# Redesigning a minibinder against bacterial dihydrofolate reductase

Our target is bacterial dihydrofolate reductase.

Target sequence: MIISAIVAKSLNNVIGKNNQLPWHLPADLRHFKALTLNHHILMGRKTFESIGKPLPQRVCIVLSRGADALKEQVESLVWVSALEMGIAYAKEQGEKELFIIGGAEIYRLAMPLLHRLYVTEVHTYLEGDAFFPEIDKKIWIEKSRKSHIKDEKNPFDYDFIVYEKSLE

Starting binder, a 76-residue minibinder: DSEIMEKLREKIDDIKEAMESGRSNIMIFDLMDDLVEFLKENPSITEEIKEKVREDLKAAMKRTGYEHFFYMLDDI

Predicted starting complex, target first:
Amino acid sequence: MIISAIVAKSLNNVIGKNNQLPWHLPADLRHFKALTLNHHILMGRKTFESIGKPLPQRVCIVLSRGADALKEQVESLVWVSALEMGIAYAKEQGEKELFIIGGAEIYRLAMPLLHRLYVTEVHTYLEGDAFFPEIDKKIWIEKSRKSHIKDEKNPFDYDFIVYEKSLE
Amino acid sequence: DSEIMEKLREKIDDIKEAMESGRSNIMIFDLMDDLVEFLKENPSITEEIKEKVREDLKAAMKRTGYEHFFYMLDDI
């Protein structure tokens, strides 16, 4: 099973401020849906609370230390108390690519286990309180980059980048 | 067909509830895109009904602060 992260970040690695994305980028929302559709997605409790319900046509795995009391048996929503439990669950279900979708703490915990990064790099510098970990270019090899200029709907230039972990 | 119209109403109500609850743009986008796909799959839904859907969603977006999704109304 491939373990991937998907993230939209600023040039200075900001992914959020006050539990919200600091931009609206429709092209990134469509990109996120296209990549994650029909997959397991793993997230922290705060990220799930902002979404509010399981995303359609995805299986949501939510990491929360208090999850044992929330054993509602919904096919599309799974609560786990540890990252490794969420990974094991996705494997047992036959998942081919698990997506880690945040927030910042979950990205940090998952980083040693990731095989692939889907990064939307938004061409701006922002202040924020949530960050994606620095991407070590000695470990992470850029496999593709698709650059886009801003338009009426997308107010920033942005790149869709795929990194894969070095085999070494 | 009354089943198709019931499903349409449910999708619209889900979008409006998500907006009223202040859900993330990820959820709003997914629900809106699902509605657009449903309308494409059900050509029996008339243009008159689609205009009412656009008007209803536009009013909801204005009321809830989701005007940045107006561009998706063009896809309905």
């Amino acid at each position: 099973m491939i373990i991937s992260a998907i993230v939209a970040k600023s040039l200075n690695n900001v992914i959020g401020k006050n539990n919200q994305l600091p931009w609206h980028l429709p092209a990134d929302l469509r990109h996120f849906k296209a990549l994650t559709l029909n997959h397991h997605i793993l997230m922290g409790r705060k990220t799930f609370e902002s979404i509010g319900k399981p995303l359609p046509q995805r299986v949501c795995i939510v990491l929360s230390r208090g999850a044992d009391a929330l054993k509602e048996q919904v096919e599309s929503l799974v609560w786990v108390s540890a990252l490794e439990m969420g990974i094991a669950y996705a494997k047992e279900q036959g998942e081919k690519e698990l997506f880690i979708i945040g927030g910042a703490e979950i990205y940090r915990l998952a980083m040693p286990l990731l095989h692939r990064l889907y990064v939307t790099e938004v061409h701006t510098y922002l202040e924020g309180d949530a960050f994606f970990p620095e991407i070590d270019k000695k470990i992470w090899i850029e496999k593709s980059r698709k650059s886009h200029i801003k338009d009426e709907k997308n107010p920033f230039d942005y790149d869709f980048i795929v990194y894969e972990k070095s085999l070494e | 067909d009354s089943e198709i119209m019931e499903k349409l109403r449910e999708k619209i109500d889900d979008i409006k509830e998500a907006m009223e609850s202040g859900r993330s743009n990820i959820m709003i986008f997914d629900l809106m895109d699902d509605l657009v796909e449903f309308l494409k799959e059900n050509p029996s839904i008339t243009e008159e009904i689609k205009e009412k859907v656009r008007e209803d969603l536009k009013a909801a977006m204005k009321r809830t602060g989701y005007e940045h999704f107006f561009y998706m109304l063009d896809d309905i």

Every structure here, and every verdict of better or worse, came from computation; no binding was measured.

## Round 1: L31->F + D33->W + F69->L

We began with three replacements, L31->F and D33->W in helix 2 and F69->L in helix 4, and together they were predicted to diminish binding severely. The starting design stayed as the reference. In it, D33 formed salt bridges with the target's R30 and K33, F69 packed against the target's H24 and L29, and L31 only grazed the target's P56. With the changes in place, the model could no longer settle on a way for the two proteins to dock. A likely contributor is the lost negative charge at 33, since tryptophan cannot form a salt bridge, but the three changes were never separated.

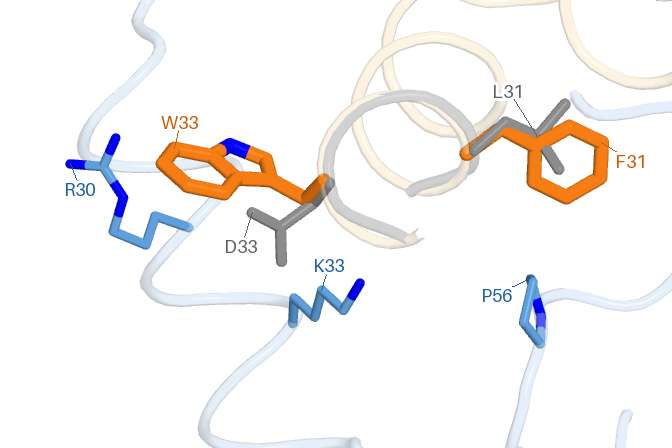
Close-up of L31->F and D33->W near the target's R30, K33 and P56, with the old side chains in gray, the new ones in orange and the target's residues in blue. The close-ups each come from a single predicted structure, whose polar contacts are dashed; the text follows the consensus of the predictions, so the two can differ.

## Round 2: N25->A + F29->N + D33->P

Next came three replacements in helix 2: N25->A, F29->N and D33->P. The predicted effect was strongly negative, and the reference did not change. F29 had been lying against the target's L29 and R30, D33 had been bridging the target's R30 and K33, and N25 had sat lightly near the target's H24 and L29. The variant gave no docked arrangement that could be trusted. Proline is known to disrupt helices, so placing one mid-helix may have done harm beyond the lost charge, though the other two changes could also have contributed.

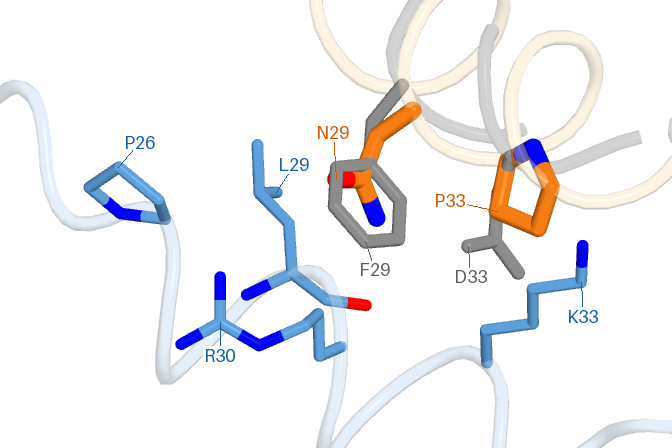
Close-up of F29->N and D33->P, with the target's P26, L29, R30 and K33.

## Round 3: E17->G

A single replacement in helix 1, E17->G, was expected neither to help nor to hurt, so the reference was kept as it was. E17 had made a salt bridge with the target's K53, and glycine, having no side chain, touched nothing there. In the new model, however, the binder's D14 formed a salt bridge with that same lysine. One acid probably stood in for the other.

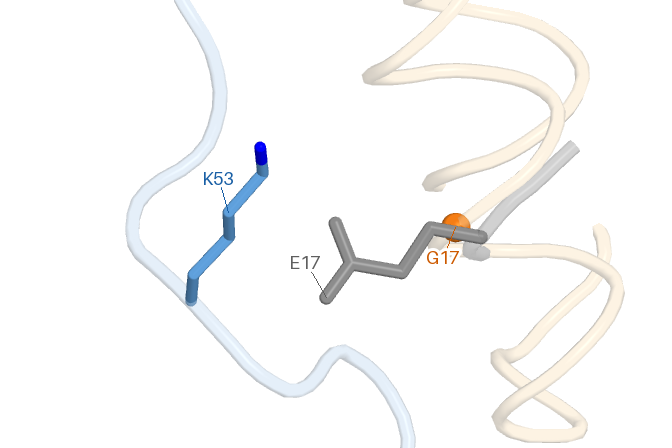
Close-up of E17->G beside the target's K53.

## Round 4: D33->Y + E37->D + H68->S

This round combined D33->Y and E37->D in helix 2 with H68->S in helix 4. The combination was expected to hurt binding, and we did not carry it forward. Y33 still packed on the target's K33, but the salt bridges to the target's R30 and K33 were gone. D37 lost the slight contact E37 had made with K33. S68 kept both the backbone hydrogen bond to the target's H24 and the packing against it. Some contacts were even gained, including a salt bridge from the binder's D30 to the target's K33. The simplest inference is that these did not make up for the charge removed at 33.

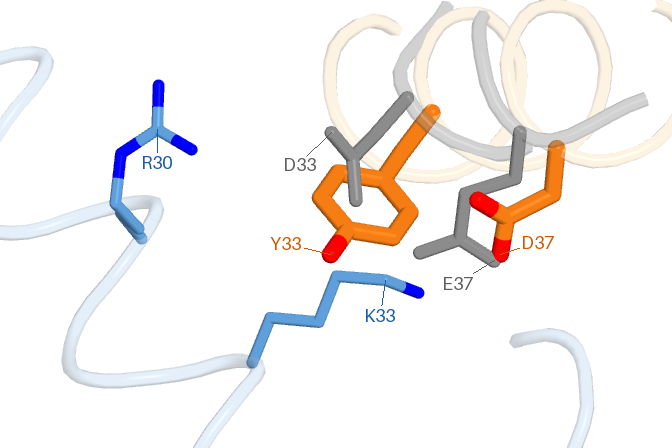
Close-up of D33->Y and E37->D, with the target's R30 and K33.

## Round 5: I26->L + M27->F + F29->Y

Three neighbors in helix 2 changed together here: I26->L, M27->F and F29->Y. Binding was predicted to drop sharply, and the reference stood. The local contacts do not show why. L26 reached more of the target than I26 had, adding its L29 and I51 to F32 and L55. F27 added the target's P56, and Y29 added K33. The losses lay elsewhere: the binder's S24 no longer packed on the target's S50, H68 lost its backbone hydrogen bond to H24, and F69 came away from L29. Perhaps the larger side chains shifted the binder slightly, but that is only a guess.

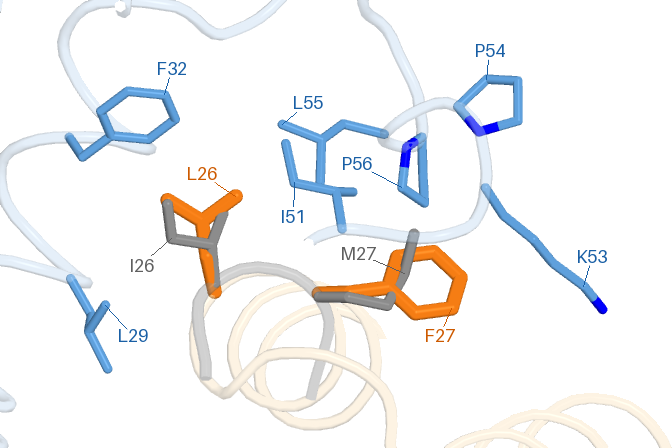
Close-up of I26->L and M27->F among the target's L29, F32, I51, K53, P54, L55 and P56.

## Round 6: I4->V

I4->V, in helix 1, was a lone replacement with no predicted effect to speak of, and the reference remained in place. Neither isoleucine nor valine touched the target, and the two are similar greasy side chains, so a flat result is unsurprising. The model did lose the backbone hydrogen bond between the binder's H68 and the target's H24, apparently at little cost.

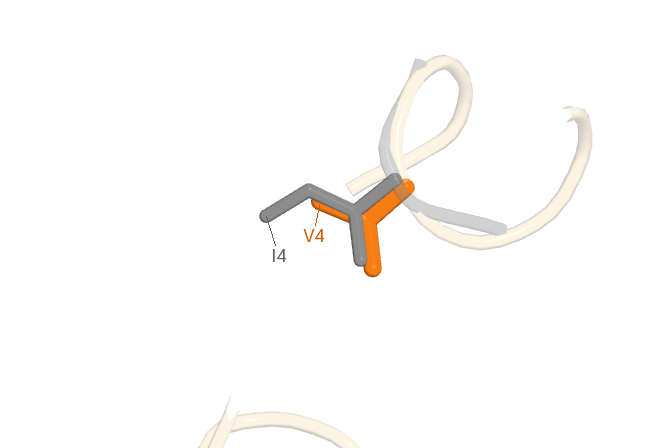
Close-up of I4->V, with no target residue near enough to be drawn.

## Round 7: M27->Y + H68->N + F69->V

We then looked at M27->Y in helix 2 with H68->N and F69->V in helix 4. The predicted effect was heavily negative, and the reference carried on unchanged. M27 had packed on the target's I51, K53 and L55, while H68 and F69 had both rested on H24, with F69 also touching L29. None of this could be followed into the variant, because its modelled docking was not reliable. Valine is much smaller than phenylalanine and would cover less of the target at 69, but the blame cannot be divided among the three.

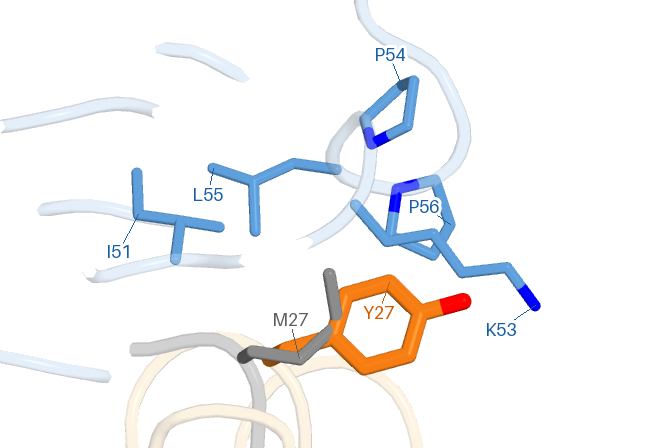
Close-up of M27->Y, with the target's I51, K53, P54, L55 and P56.

## Round 8: D30->Y + E37->D

D30->Y and E37->D, both in helix 2, were predicted to diminish binding by a wide margin, and the reference held. D30 had packed on the target's K33 and formed a salt bridge with R58. Y30 packed on the target's F32 and L55 instead and left R58 without its partner. D37, for its part, gained a salt bridge with K33. Losing the negative charge opposite R58 is the plainest candidate for the harm, although the pair was not tested apart.

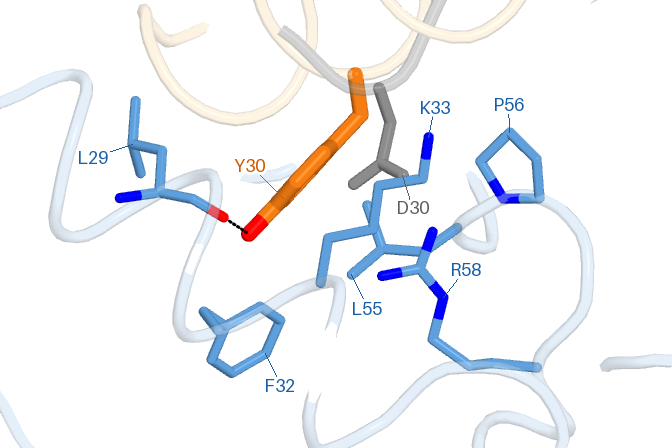
Close-up of D30->Y, with the target's L29, F32, K33, L55, P56 and R58.

## Round 9: M27->K + D34->N

Two more helix 2 replacements, M27->K and D34->N, were predicted to boost binding, and this variant became the new reference. M27 had packed on the target's I51, K53 and L55. K27 kept only the contact with I51, but its side chain also hydrogen-bonded to the backbone of K53 and P54. At 34, aspartate had scarcely met the target's K33, whereas asparagine hydrogen-bonded to it. Lysine's long, polar-tipped side chain probably suits the exposed backbone better than methionine can, but the gain belongs to the pair.

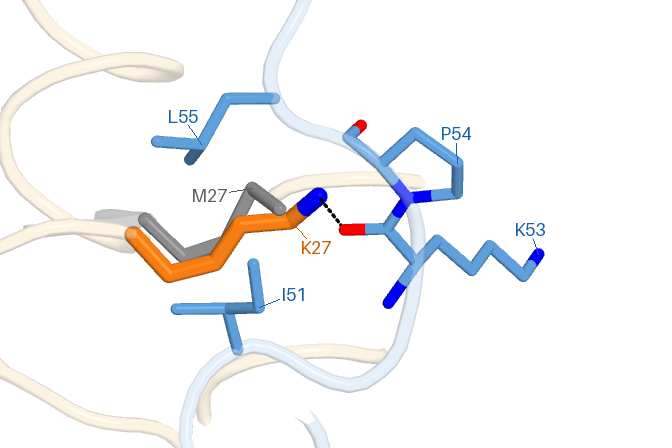
Close-up of M27->K, with the target's I51, K53, P54 and L55.

## Round 10: D30->E + D33->F + E37->A

On the new reference we placed D30->E, D33->F and E37->A, all in helix 2. They were expected to hurt binding badly, and the reference was retained. Before the change, D30 bridged the target's R58, while D33 and E37 both bridged its K33. Afterward, no docked pose was convincing. Two of the three acids had become uncharged, which fits poorly with so basic a patch, while the part played by the longer acid at 30 stayed unknown.

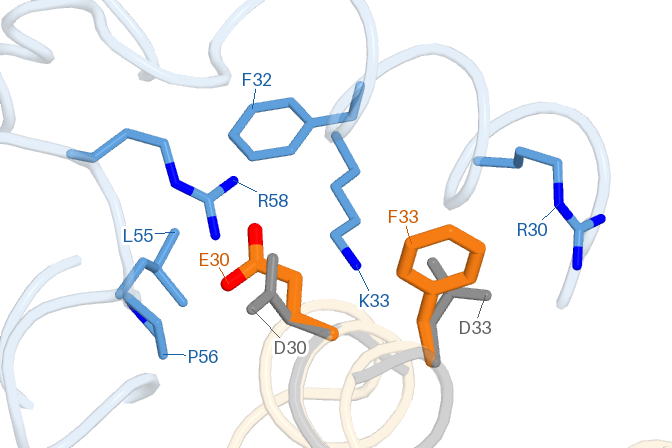
Close-up of D30->E and D33->F, the variant laid onto the earlier design's pose, with the target's R30, F32, K33, L55, P56 and R58.

## Round 11: K27->Q

This time K27->Q stood alone, and it was predicted to diminish binding greatly; K27 stayed in the reference. The glutamine packed on the target's L55 but lost both the contact with I51 and the hydrogen bonds to the backbone of K53 and P54. Nearby, the binder's R23 moved close to the target's K53, bringing two positive charges together, and gave up its own hydrogen bond to the backbone of E49. Glutamine is shorter than lysine, which may be why it did not replace those hydrogen bonds.

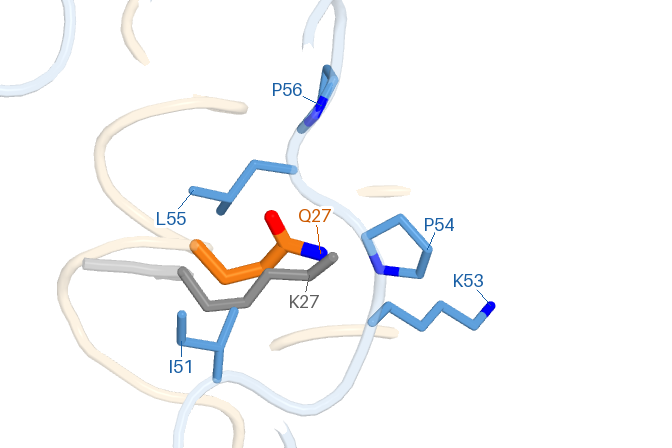
Close-up of K27->Q, with the target's I51, K53, P54, L55 and P56.

## Round 12: R23->K + N25->S

R23->K, in the loop before helix 2, was paired with N25->S at the helix's start. The predicted effect was negative, and the reference was not replaced. Contacts explain little here. K23 still hydrogen-bonded to the backbone of the target's E49 and packed on I51 and G52, and S25 still packed on L29. The one recorded loss was the binder's I26 coming away from the target's L55.

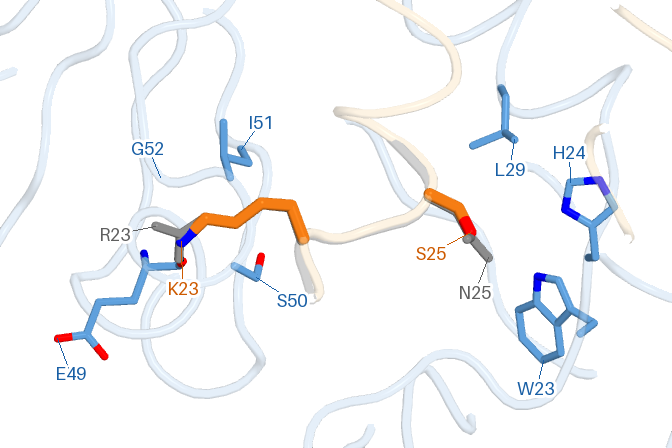
Close-up of R23->K and N25->S, with the target's W23, H24, L29, E49, S50, I51 and G52.

## Round 13: R23->W

The same loop position was then changed by itself, R23->W, and this was expected to help; W23 entered the reference. Arginine's hydrogen bond to the backbone of the target's E49 disappeared. In exchange, tryptophan packed on the target's I51, G52 and K53, adding the lysine to what arginine had covered. A broad aromatic surface probably suits this stretch better than a charged side chain.

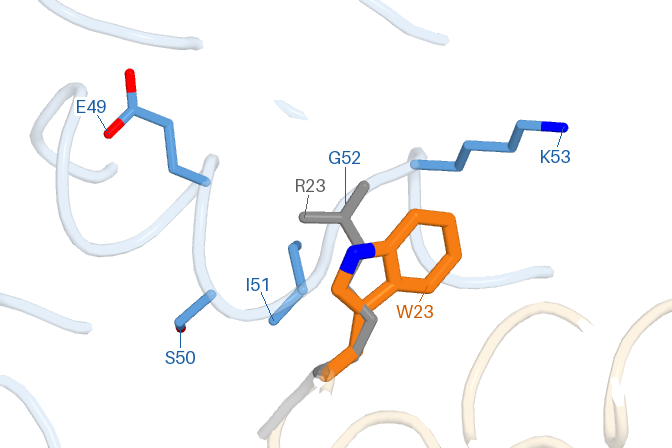
Close-up of R23->W, with the target's E49, S50, I51, G52 and K53.

## Round 14: W23->R + K27->L + N34->D

W23->R, K27->L and N34->D came together, and their predicted effect was strongly negative, so W23, K27 and N34 were all kept. R23 packed only on the target's G52. L27 packed on I51, K53 and L55 but had no means of hydrogen-bonding to the backbone of K53 and P54. D34 drew back from K33. A greasy side chain at 27 again covered the surface without meeting its polar groups, which may be part of the cost.

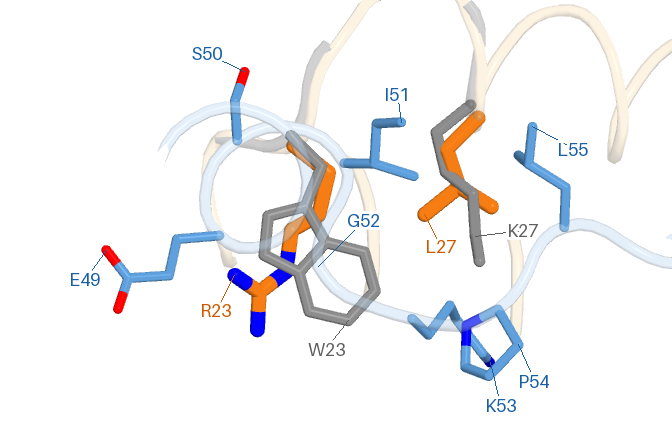
Close-up of W23->R and K27->L, with the target's E49, S50, I51, G52, K53, P54 and L55.

## Round 15: N25->Y + D33->N + Y71->I

N25->Y and D33->N in helix 2 joined Y71->I in helix 4, and binding was predicted to suffer heavily. The reference was left alone. In it, N25 brushed the target's W23, H24 and L29, D33 bridged R30 and K33, and Y71 packed on P26 and K153. The variant's docking could not be modelled with confidence. Asparagine is close to aspartate in size but has no charge, so lost charge is again a reasonable suspect, one of three.

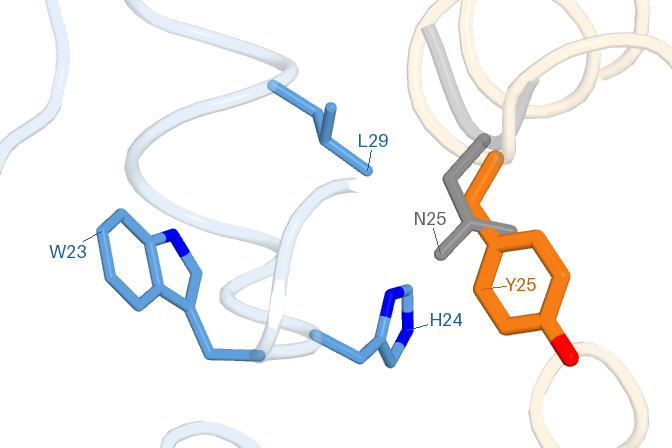
Close-up of N25->Y, the variant laid onto the earlier design's pose, with the target's W23, H24 and L29.

## Round 16: N25->D + L39->I + H68->R

Here N25->D and L39->I in helix 2 were combined with H68->R in helix 4. The set was predicted to boost binding and became the reference. D25 hydrogen-bonded to the target's H24 and packed on L29, where asparagine had made only light contact. R68 kept the packing on H24 and added a hydrogen bond from its backbone. Residue 39 touched nothing before or after. The gain may come from the firmer hold on H24, but it cannot be assigned to one replacement.

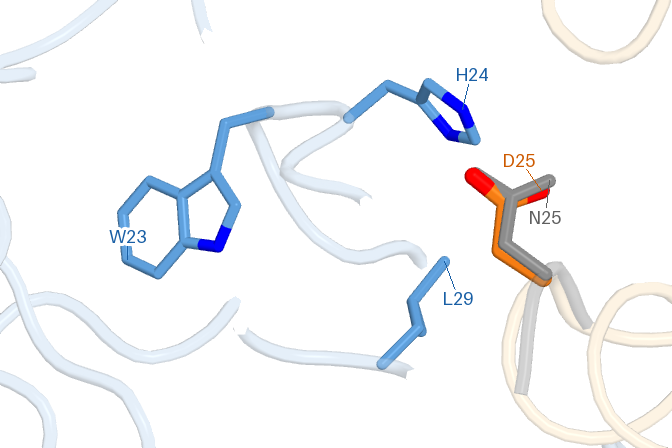
Close-up of N25->D, with the target's W23, H24 and L29.

## The final design

That last reference was the best design overall, predicted to bind far better than the start. It carries R23->W, N25->D, M27->K, D34->N, L39->I and H68->R.

Final binder: DSEIMEKLREKIDDIKEAMESGWSDIKIFDLMDNLVEFIKENPSITEEIKEKVREDLKAAMKRTGYERFFYMLDDI

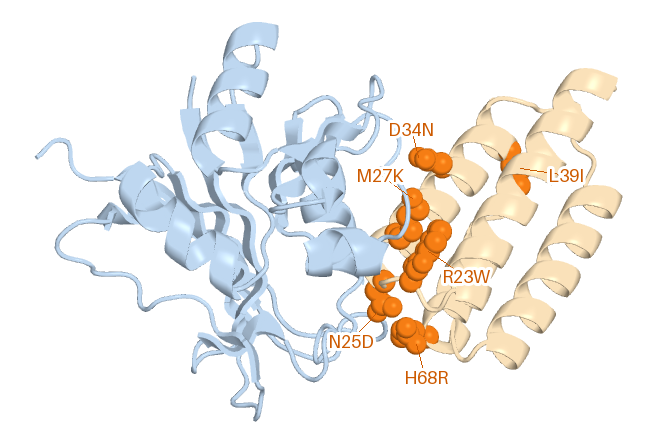
The whole final complex, with the target in pale blue, the binder in pale orange and the side chains that differ from the start as orange spheres.

## What this target wants from a binder

The predictions favor a helix 2 that presents acids to a basic patch. D33 faces the target's R30 and K33, and D30 faces R58. Every variant that changed either one was predicted to be worse, though always alongside other changes. E17 mattered less, perhaps because a neighboring acid could take its place.

Position 27 favors lysine, which packs on I51 and hydrogen-bonds to the backbone of K53 and P54. Glutamine there, tested alone, was predicted to be much worse, and leucine fared badly in company. Position 23 favors tryptophan over arginine, also on the evidence of a single replacement.

Around the target's H24 and L29, the evidence is softer. Aspartate at 25 and arginine at 68 arrived together in an improved design, while alanine, serine and tyrosine at 25 all appeared in worse ones. F29, F69 and Y71 are best left as aromatics that pack on the target, and even F29->Y belonged to a losing set.

What the predictions advise against is trading helix 2's acids for neutral side chains, putting proline within that helix, or judging a replacement by how much surface it touches. Several variants kept or widened their contacts and were still predicted to bind less well.